# Side-chain substitutions in a nanobody designed against a YdhG-like protein

The starting design is a 120-residue nanobody (VHH) that has no reliably predicted position on its target, a bacterial YdhG-like domain-containing protein. All structures and effects on binding described here are inferred by computation, not observed in experiments.

Target sequence: MEVNEFMQKLEHPLKAEVEALRKIIREADPKIAERVKWNAPSYYYKLDMAAFNLRQTKFVQLILIFPKGLIKDTSGLLLGDWKDRREARFANMEEVRAKAPALKKVVREWVKLVEQTC

Starting nanobody sequence: EVQLVESGGGVVQPGRSLRLSCAASGFTFDDYEMHWVRQAPGKGLEWIGNIDFFGDTDYNPSLKSLVTISRDDSTNTLYLQMNSLRAEDTAIYYCARKDYIDLNTSRLYWGKGTLVTVSS

The predicted pose of the binder on its target:
């Protein structure tokens, strides 16, 4: 299923924020590809990078996956202490815009790390 | 509809081997980490192990030498091979799906279970 088709059918209170985040992720690095995986828009380059968890409806939850090591983040974007995963949260469009520079930086650094180790 | 249906349980003699199957439907099996968990009579849940979507396994250290988990993505089937069965292995055996992106590590989608009784 193509991601645009998935989004057309999606019922989510923060759908507009998800759409904005899709654009932010794609703009961060052209090597990042998009697909439907885990019943959500998901992002990859050689390895899985991120996916939305759309079961969460109080905020947009983006799960970031770090198979080649965690990326330093001084902005507070990346939450949690899991071994290979972090979450980013976006409660509304204002938060999407405010956190966009940090997200783009994490995506770019993720791609660089994968290129160096794959 | 997501379904997980275990099979292969029954009465088996101590020292024997048994292979359990878990038939999955209603989701893209290849994309998910799968688990085996058991519950002995009157006891809590005991995690046996998992297999990720790359086929890499991780096991409960106390059971590692006795069990093998495998998957066949072409038939949407998860397997548990158990060897040298003992009376203490008597339990209901469940397969379970873990949604990789769900950060609640204790949240699983459970099958119906299959009973294994190890008895002479």
């Amino acid at each position: 299923m193509e991601v645009n088709e998935f989004m057309q059918k999606l019922e989510h209170p923060l759908k507009a924020e998800v759409e904005a985040l899709r654009k932010i992720i794609r703009e961060a690095d052209p090597k990042i590809a998009e697909r439907v995986k885990w019943n959500a828009p998901s992002y990859y380059y050689k390895l899985d990078m991120a996916a939305f968890n759309l079961r969460q409806t109080k905020f947009v939850q983006l799960i970031l996956i770090f198979p080649k090591g965690l990326i330093k983040d001084t902005s507070g974007l990346l939450l949690g202490d899991w071994k290979d995963r972090r979450e980013a949260r976006f409660a509304n469009m204002e938060e999407v815009r405010a956190k966009a520079p940090a997200l783009k930086k994490v995506v770019r650094e993720w791609v660089k790390l994968v290129e160096q180790t794959c | 509809e997501v379904q997980l249906v275990e099979s292969g349980g029954g009465v088996v003699q101590p020292g024997r081997s048994l292979r359990l199957s878990c038939a999955a439907s209603g989701f893209t099996f290849d994309d998910y980490e799968m688990h085996w968990v058991r519950q002995a009579p009157g006891k809590g849940l005991e995690w046996i192990g998992n297999i990720d979507f790359f086929g890499d396994t991780d096991y409960n250290p106390s059971l590692k030498s006795l069990v093998t988990i495998s998957r066949d993505d072409s038939t949407n089937t998860l397997y548990l091979q158990m060897n040298s069965l003992r009376a203490e292995d008597t339990a209901i055996y469940y397969c379970a799906r873990k949604d990789y992106i769900d950060l609640n590590t204790s949240r699983l989608y459970w099958g119906k279970g299959t009973l294994v009784t190890v008895s002479s």

Each variant makes one substitution in a complementarity-determining region (CDR) of the binder and is compared with the working design, the best sequence up to that point.

## 1. I101->D

The substitution I101->D in CDR3 scores below the starting design. It exchanges a branched hydrocarbon for a carboxylate, which is costly to bury. Neither sequence docks convincingly, however, so no particular contact accounts for the result. The binder keeps I101.

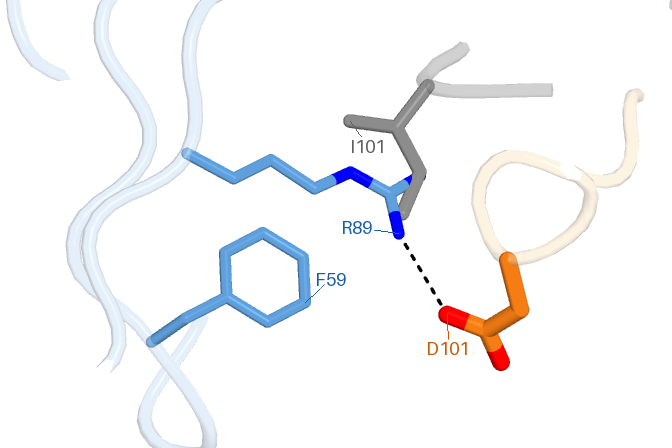
I101->D near target F59 and R89, with the old binder overlaid on the new pose, the old side chain gray, the new one orange and target residues blue. These views use one predicted model apiece and draw its polar contacts as dashes; the text counts only contacts that most of the models share.

## 2. D31->Q

In CDR1, D31->Q is predicted to diminish binding. Glutamine adds a methylene and replaces the negative charge with a neutral amide. Losing the charge may matter, but the binder's placement is uncertain both before and after. The substitution is set aside.

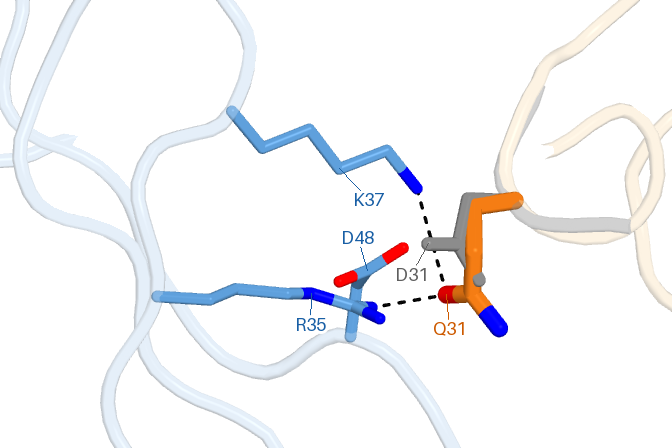
D31->Q with target R35, K37 and D48, the old binder superposed on the new pose.

## 3. N104->G

N104->G is predicted to destabilize the complex. Glycine removes a hydrogen-bonding amide from CDR3 and loosens its backbone. Either could be costly, and without a dependable pose the two cannot be separated. Asparagine stays.

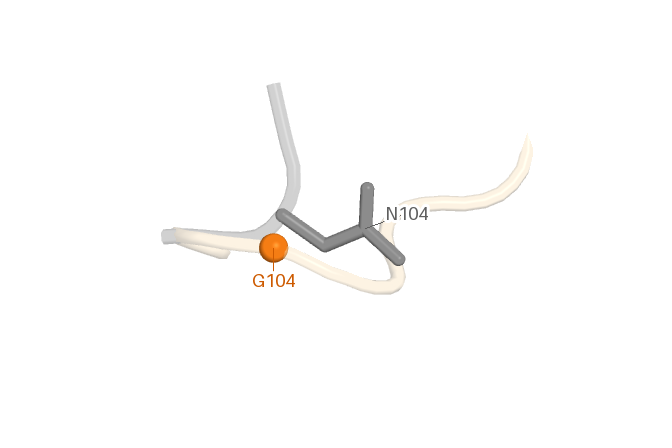
N104->G, with no target residue near enough to be drawn.

## 4. D102->N

The CDR3 variant D102->N scores below the working design and is not retained. Asparagine has nearly the shape of aspartate without its charge, which suggests that the charge is useful here. Both structures remain too uncertain to identify a partner on the target.

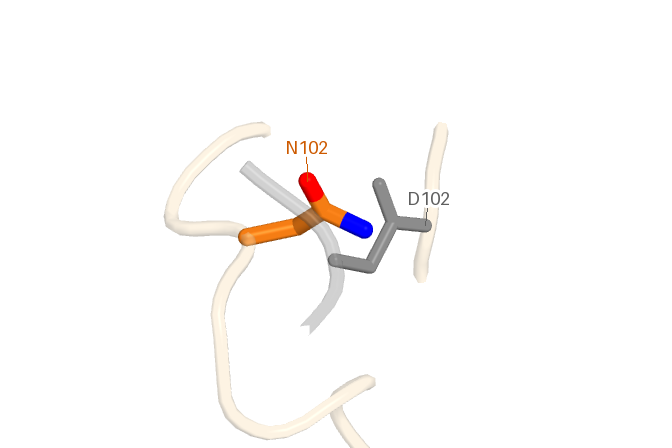
D102->N, with the old binder overlaid on the new pose and no target residue within drawing range.

## 5. L103->G

L103->G is predicted to diminish binding, leaving the starting sequence as the working design. The binder still has no well-defined position, so contacts offer no explanation. Plausibly, CDR3 suffers from losing a nonpolar side chain while gaining flexibility.

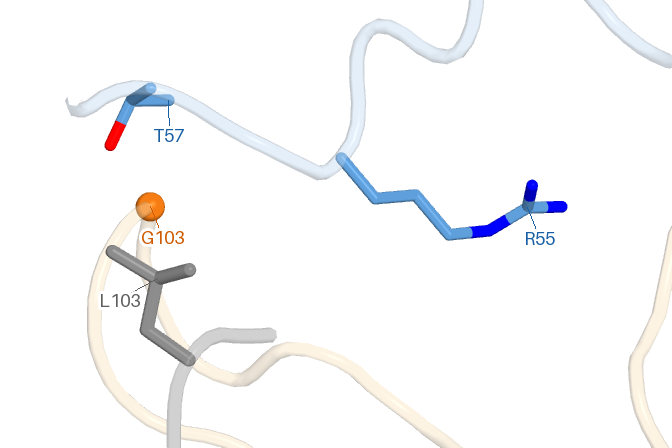
L103->G beside target R55 and T57, the old binder superposed on the new pose.

## 6. L103->V

L103->V is predicted to stabilize the complex. The nanobody now adopts a credible pose, in which its V103 rests against target I63, on a strand, and W82, in a loop. Valine is shorter than leucine and branches nearer the backbone. It may fit this hydrophobic patch more easily while supplying the surface and stiffness that glycine lacks. This variant becomes the working design.

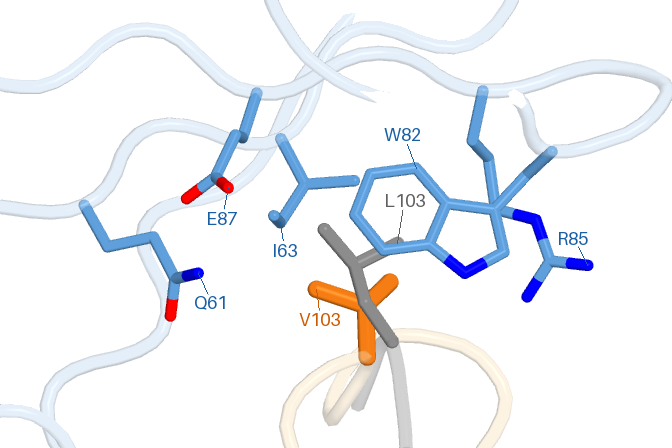
L103->V among target Q61, I63, W82, R85 and E87.

## 7. D31->E

D31->E scores far above the working design. Binder D31 already uses its backbone to hydrogen-bond with target W38. Glutamate preserves that bond, adds one to the backbone of W38, and lies against both K37 and W38. The extra methylene probably gives the carboxylate the reach it needs. Glutamine is equally long, so charge may also matter, although it was tried before the binder had V103.

Elsewhere, binder F53 gains contact with target D48 and I65, and binder I101 with target I65, while binder Y100 leaves target W38. These adjustments may share in the gain. E31 is carried forward alongside V103.

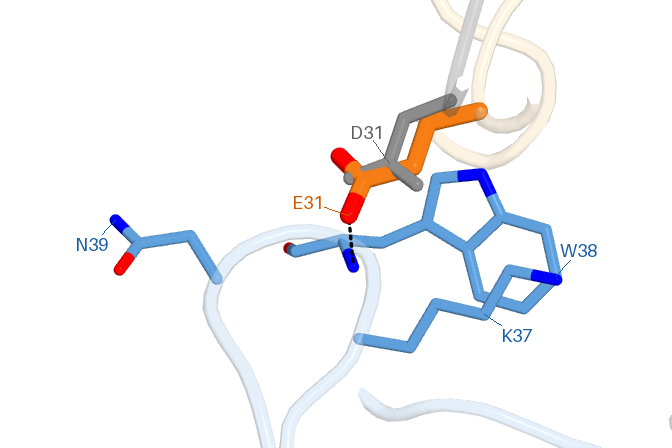
D31->E next to target K37, W38 and N39.

## 8. D56->R

In CDR2, D56->R is predicted to destabilize the complex. Binder D56 forms a salt bridge with target K83 but sits near the like charge of target D84. Arginine pairs with D84 instead, giving up K83. The binder also loses the salt bridge from E33 to target R85 and the packing of F53 against target I65. These losses appear to outweigh the relief from repulsion, and D56 is kept.

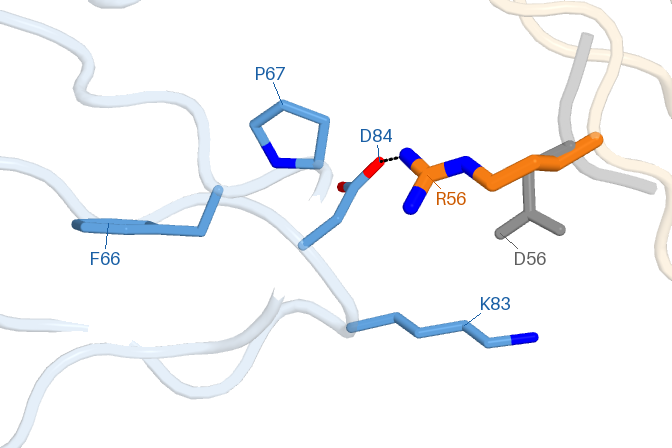
D56->R with target F66, P67, K83 and D84.

## 9. N104->P

N104->P is predicted to diminish binding sharply. In the working design, binder N104 hydrogen-bonds to Q61 on a target strand, whereas the proline variant cannot be placed reliably. Proline lacks the side-chain amide and also constrains the backbone. Since glycine scored lower too, the amide itself may be what this position needs. N104 remains.

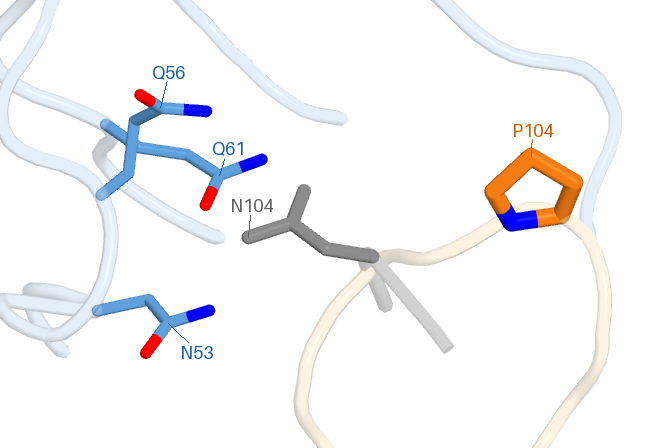
N104->P laid onto the earlier design's pose, near target N53, Q56 and Q61.

## 10. V103->A

With V103->A, the binder scores far below the working design. Valine's contacts with target I63 and W82 disappear and the nanobody docks differently, with A103 against target F6 and L10 and its backbone hydrogen-bonded to target N39. A methyl group is probably too small to hold the original patch. Together with glycine and leucine, this points to a narrow size preference, and valine is retained.

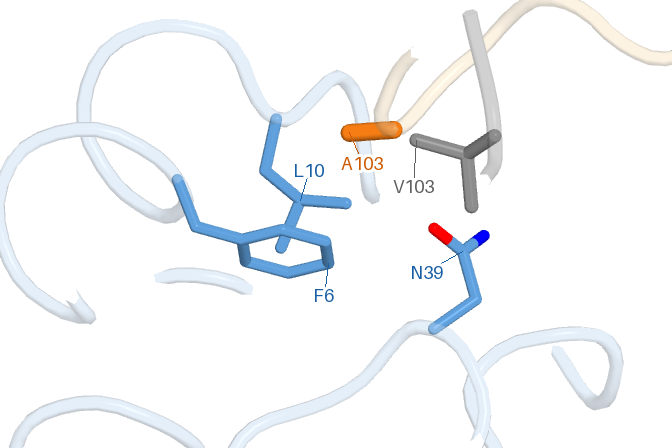
V103->A with target F6, L10 and N39, the old binder overlaid on the new pose.

## 11. D99->E

D99->E in CDR3 is predicted to destabilize the complex severely. Binder D99 makes a salt bridge with target R55, and with glutamate no trustworthy pose remains. Because the charge is unchanged, geometry is the likely cause: the longer side chain may misplace the carboxylate or crowd the loop. The working design keeps aspartate.

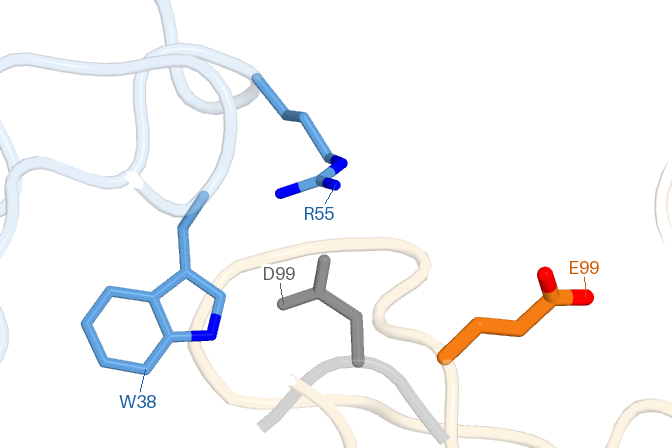
D99->E superposed on the earlier design's pose, beside target W38 and R55.

## 12. D102->S

The variant D102->S scores far below the working design and is dropped. Binder D102 hydrogen-bonds to target N53 and lies along target R55, with which it forms a salt bridge. Serine makes no lasting contact with the target, and the pose changes. As neutral asparagine also scored lower, a polar group alone seems unable to replace the negative charge.

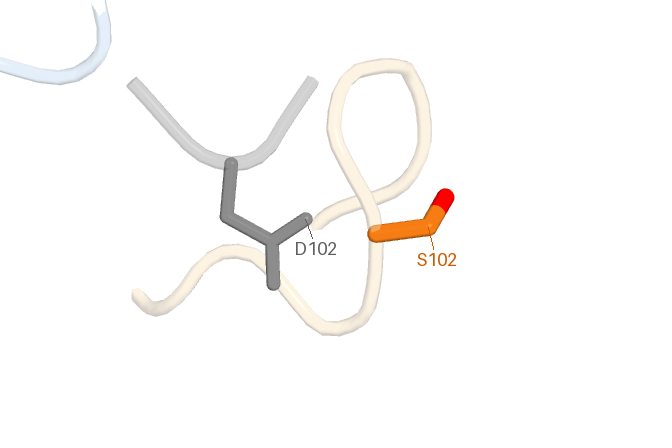
D102->S, the old binder superposed on the new pose, with no target residue close enough to show.

## 13. E31->Y

E31->Y is predicted to diminish binding greatly. Binder E31 nestles against target K37 and W38 and hydrogen-bonds with the latter, but with tyrosine the placement of the whole nanobody becomes uncertain. A bulky, neutral ring presumably cannot reproduce the way the flexible carboxylate meets the target backbone. Glutamate stays.

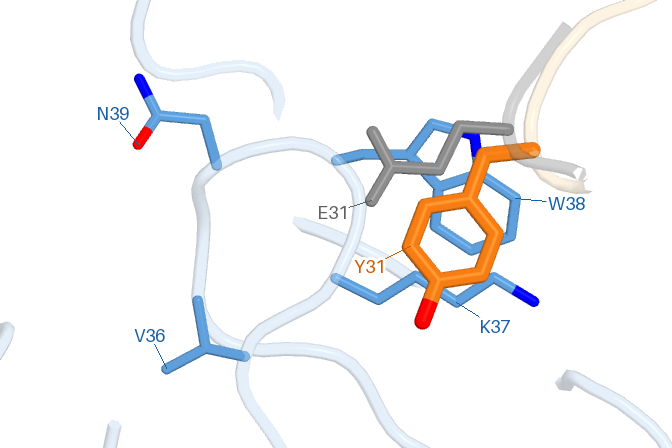
E31->Y laid onto the earlier design's pose, with target V36, K37, W38 and N39.

## 14. I101->L

I101->L is predicted to destabilize the complex markedly. Binder I101 sits centrally, touching target W38, A51, N53, I63 and I65, while the leucine variant has no convincing docked structure. The two side chains are isomers of similar hydrophobicity, so the result suggests a requirement for shape, perhaps isoleucine's branch at the beta carbon. I101 is preserved.

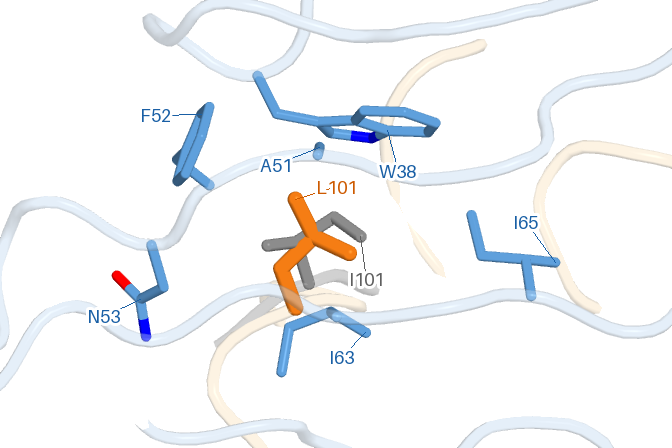
I101->L among target W38, A51, F52, N53, I63 and I65.

## 15. F53->A

In CDR2, F53->A scores below the working design. The ring of binder F53 spans target W38, D48 and I65, whereas alanine holds no consistent contact. Other binder aromatics adjust: F54 leaves target P67 and meets D48 and I65, and Y100 returns to target W38. This repacking may cushion the loss without fully replacing the ring. Phenylalanine is kept.

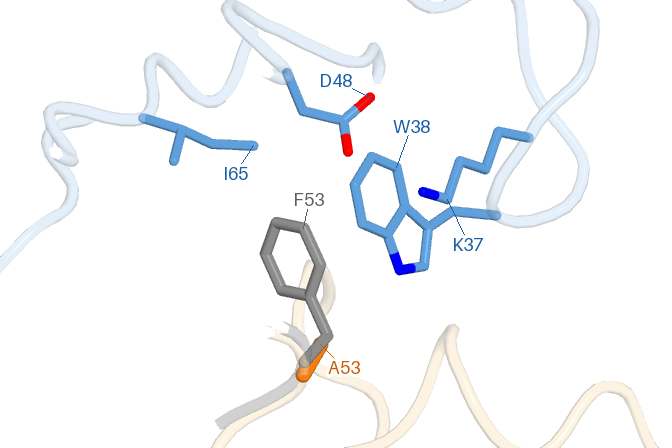
F53->A with target K37, W38, D48 and I65.

## 16. Y100->D

Y100->D in CDR3 is predicted to diminish binding steeply. Binder Y100 lies against target I65, D84 and R85, hydrogen-bonding to D84 through its side chain and to R85 through its backbone. The aspartate variant has no settled orientation on the target. It removes the aromatic surface and would probably put a negative charge near target D84, either of which could be damaging. Tyrosine remains.

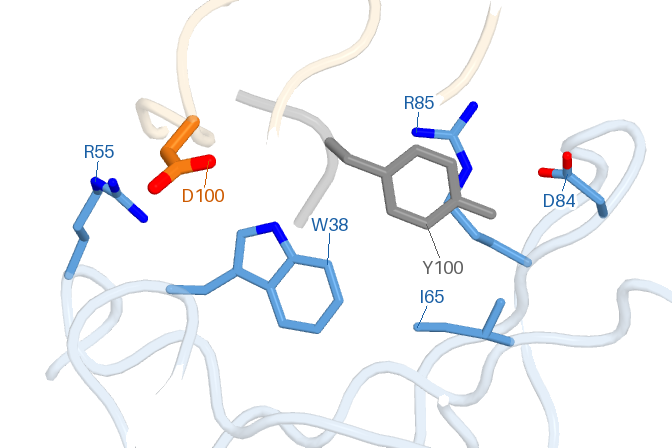
Y100->D overlaid on the earlier design's pose, with target W38, R55, I65, D84 and R85.

## 17. D52->Y

In CDR2, D52->Y is predicted to boost binding. Binder D52 holds its negative charge close to that of target D84, and tyrosine replaces this unfavorable pairing with a neutral ring resting on the same residue. Binder D58 also gains a salt bridge with target K83 and binder D102 settles against target N53, although binder I101 loses contact with target I65. Reduced repulsion and added contact probably both contribute. Y52 joins the working design.

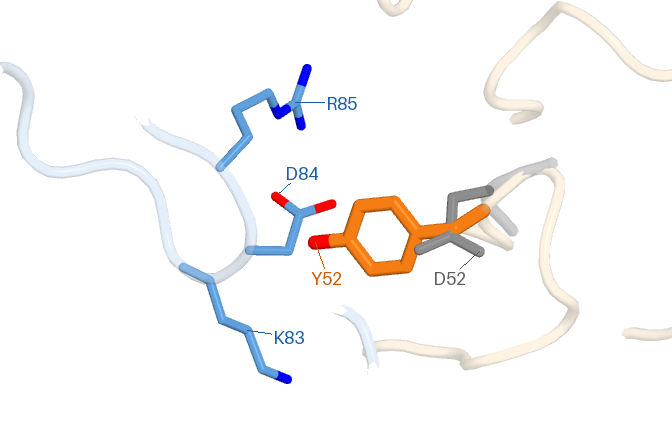
D52->Y beside target K83, D84 and R85.

## 18. F53->S

F53->S scores below the working design. Like alanine, serine fails to engage the target steadily, so the ring's contacts with target W38, D48 and I65 are lost. Binder D30 gains a salt bridge with target K37 and binder I101 regains target I65, but binder K98 approaches the like charge of target R85. The missing ring is the simplest explanation for both small replacements, and F53 is retained.

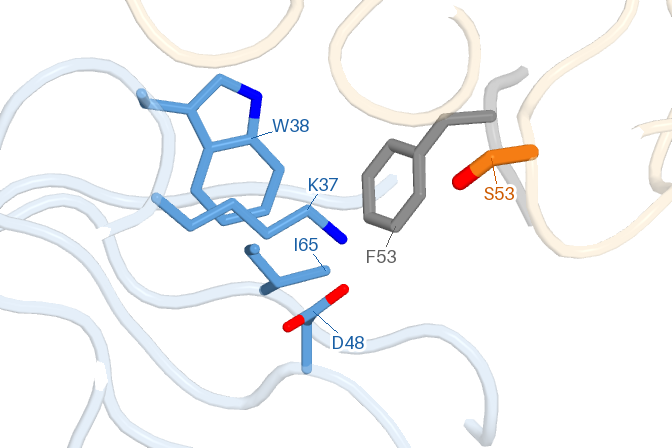
F53->S with target K37, W38, D48 and I65.

## The highest-ranked design and what the target favors

The best design overall is D31->E + D52->Y + L103->V. It scores far above the starting design, and its interface is predicted with confidence.

Final nanobody sequence: EVQLVESGGGVVQPGRSLRLSCAASGFTFDEYEMHWVRQAPGKGLEWIGNIYFFGDTDYNPSLKSLVTISRDDSTNTLYLQMNSLRAEDTAIYYCARKDYIDVNTSRLYWGKGTLVTVSS

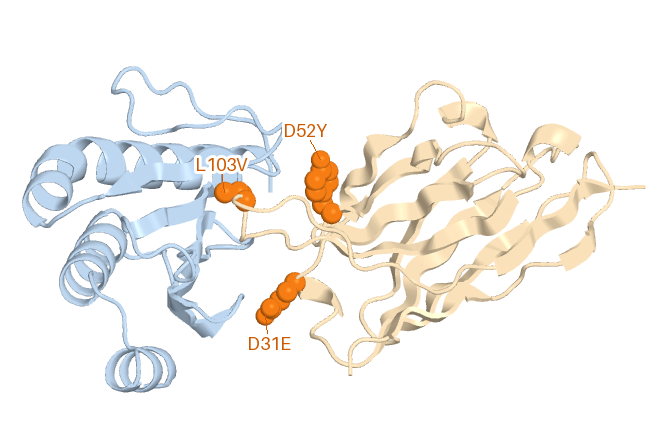
The whole final complex, with the target pale blue, the binder pale orange and the side chains that differ from the start as orange spheres.

The predictions favor a closely fitted nonpolar center over the target strand bearing I63 and I65 and the loop tryptophans W38 and W82. The binder supplies it with beta-branched I101 and V103 and aromatic F53 and Y100. In CDR1, the preferred residue is glutamate at position 31, which reaches the backbone of target W38.

Around this center, the models favor matched polar groups. Binder D99 and D102 both pair with target R55, and binder N104 offers an amide to target Q61. Beside target D84, neutral tyrosines at binder positions 52 and 100 are preferred to aspartates. Binder E33 and D58 form salt bridges with target R85 and K83, respectively, and binder F54 covers target P67 and D84, although no variant tests these three positions directly.

The predictions argue against shrinking the central hydrophobic side chains, neutralizing binder D102, reversing the charge of binder D56, or placing glycine or proline at binder position 104. Conservative exchanges also call for care, since D99->E and I101->L both carry large predicted penalties. At these positions, the modelled interface favors a particular side-chain length and branching as well as a suitable charge or hydrophobicity.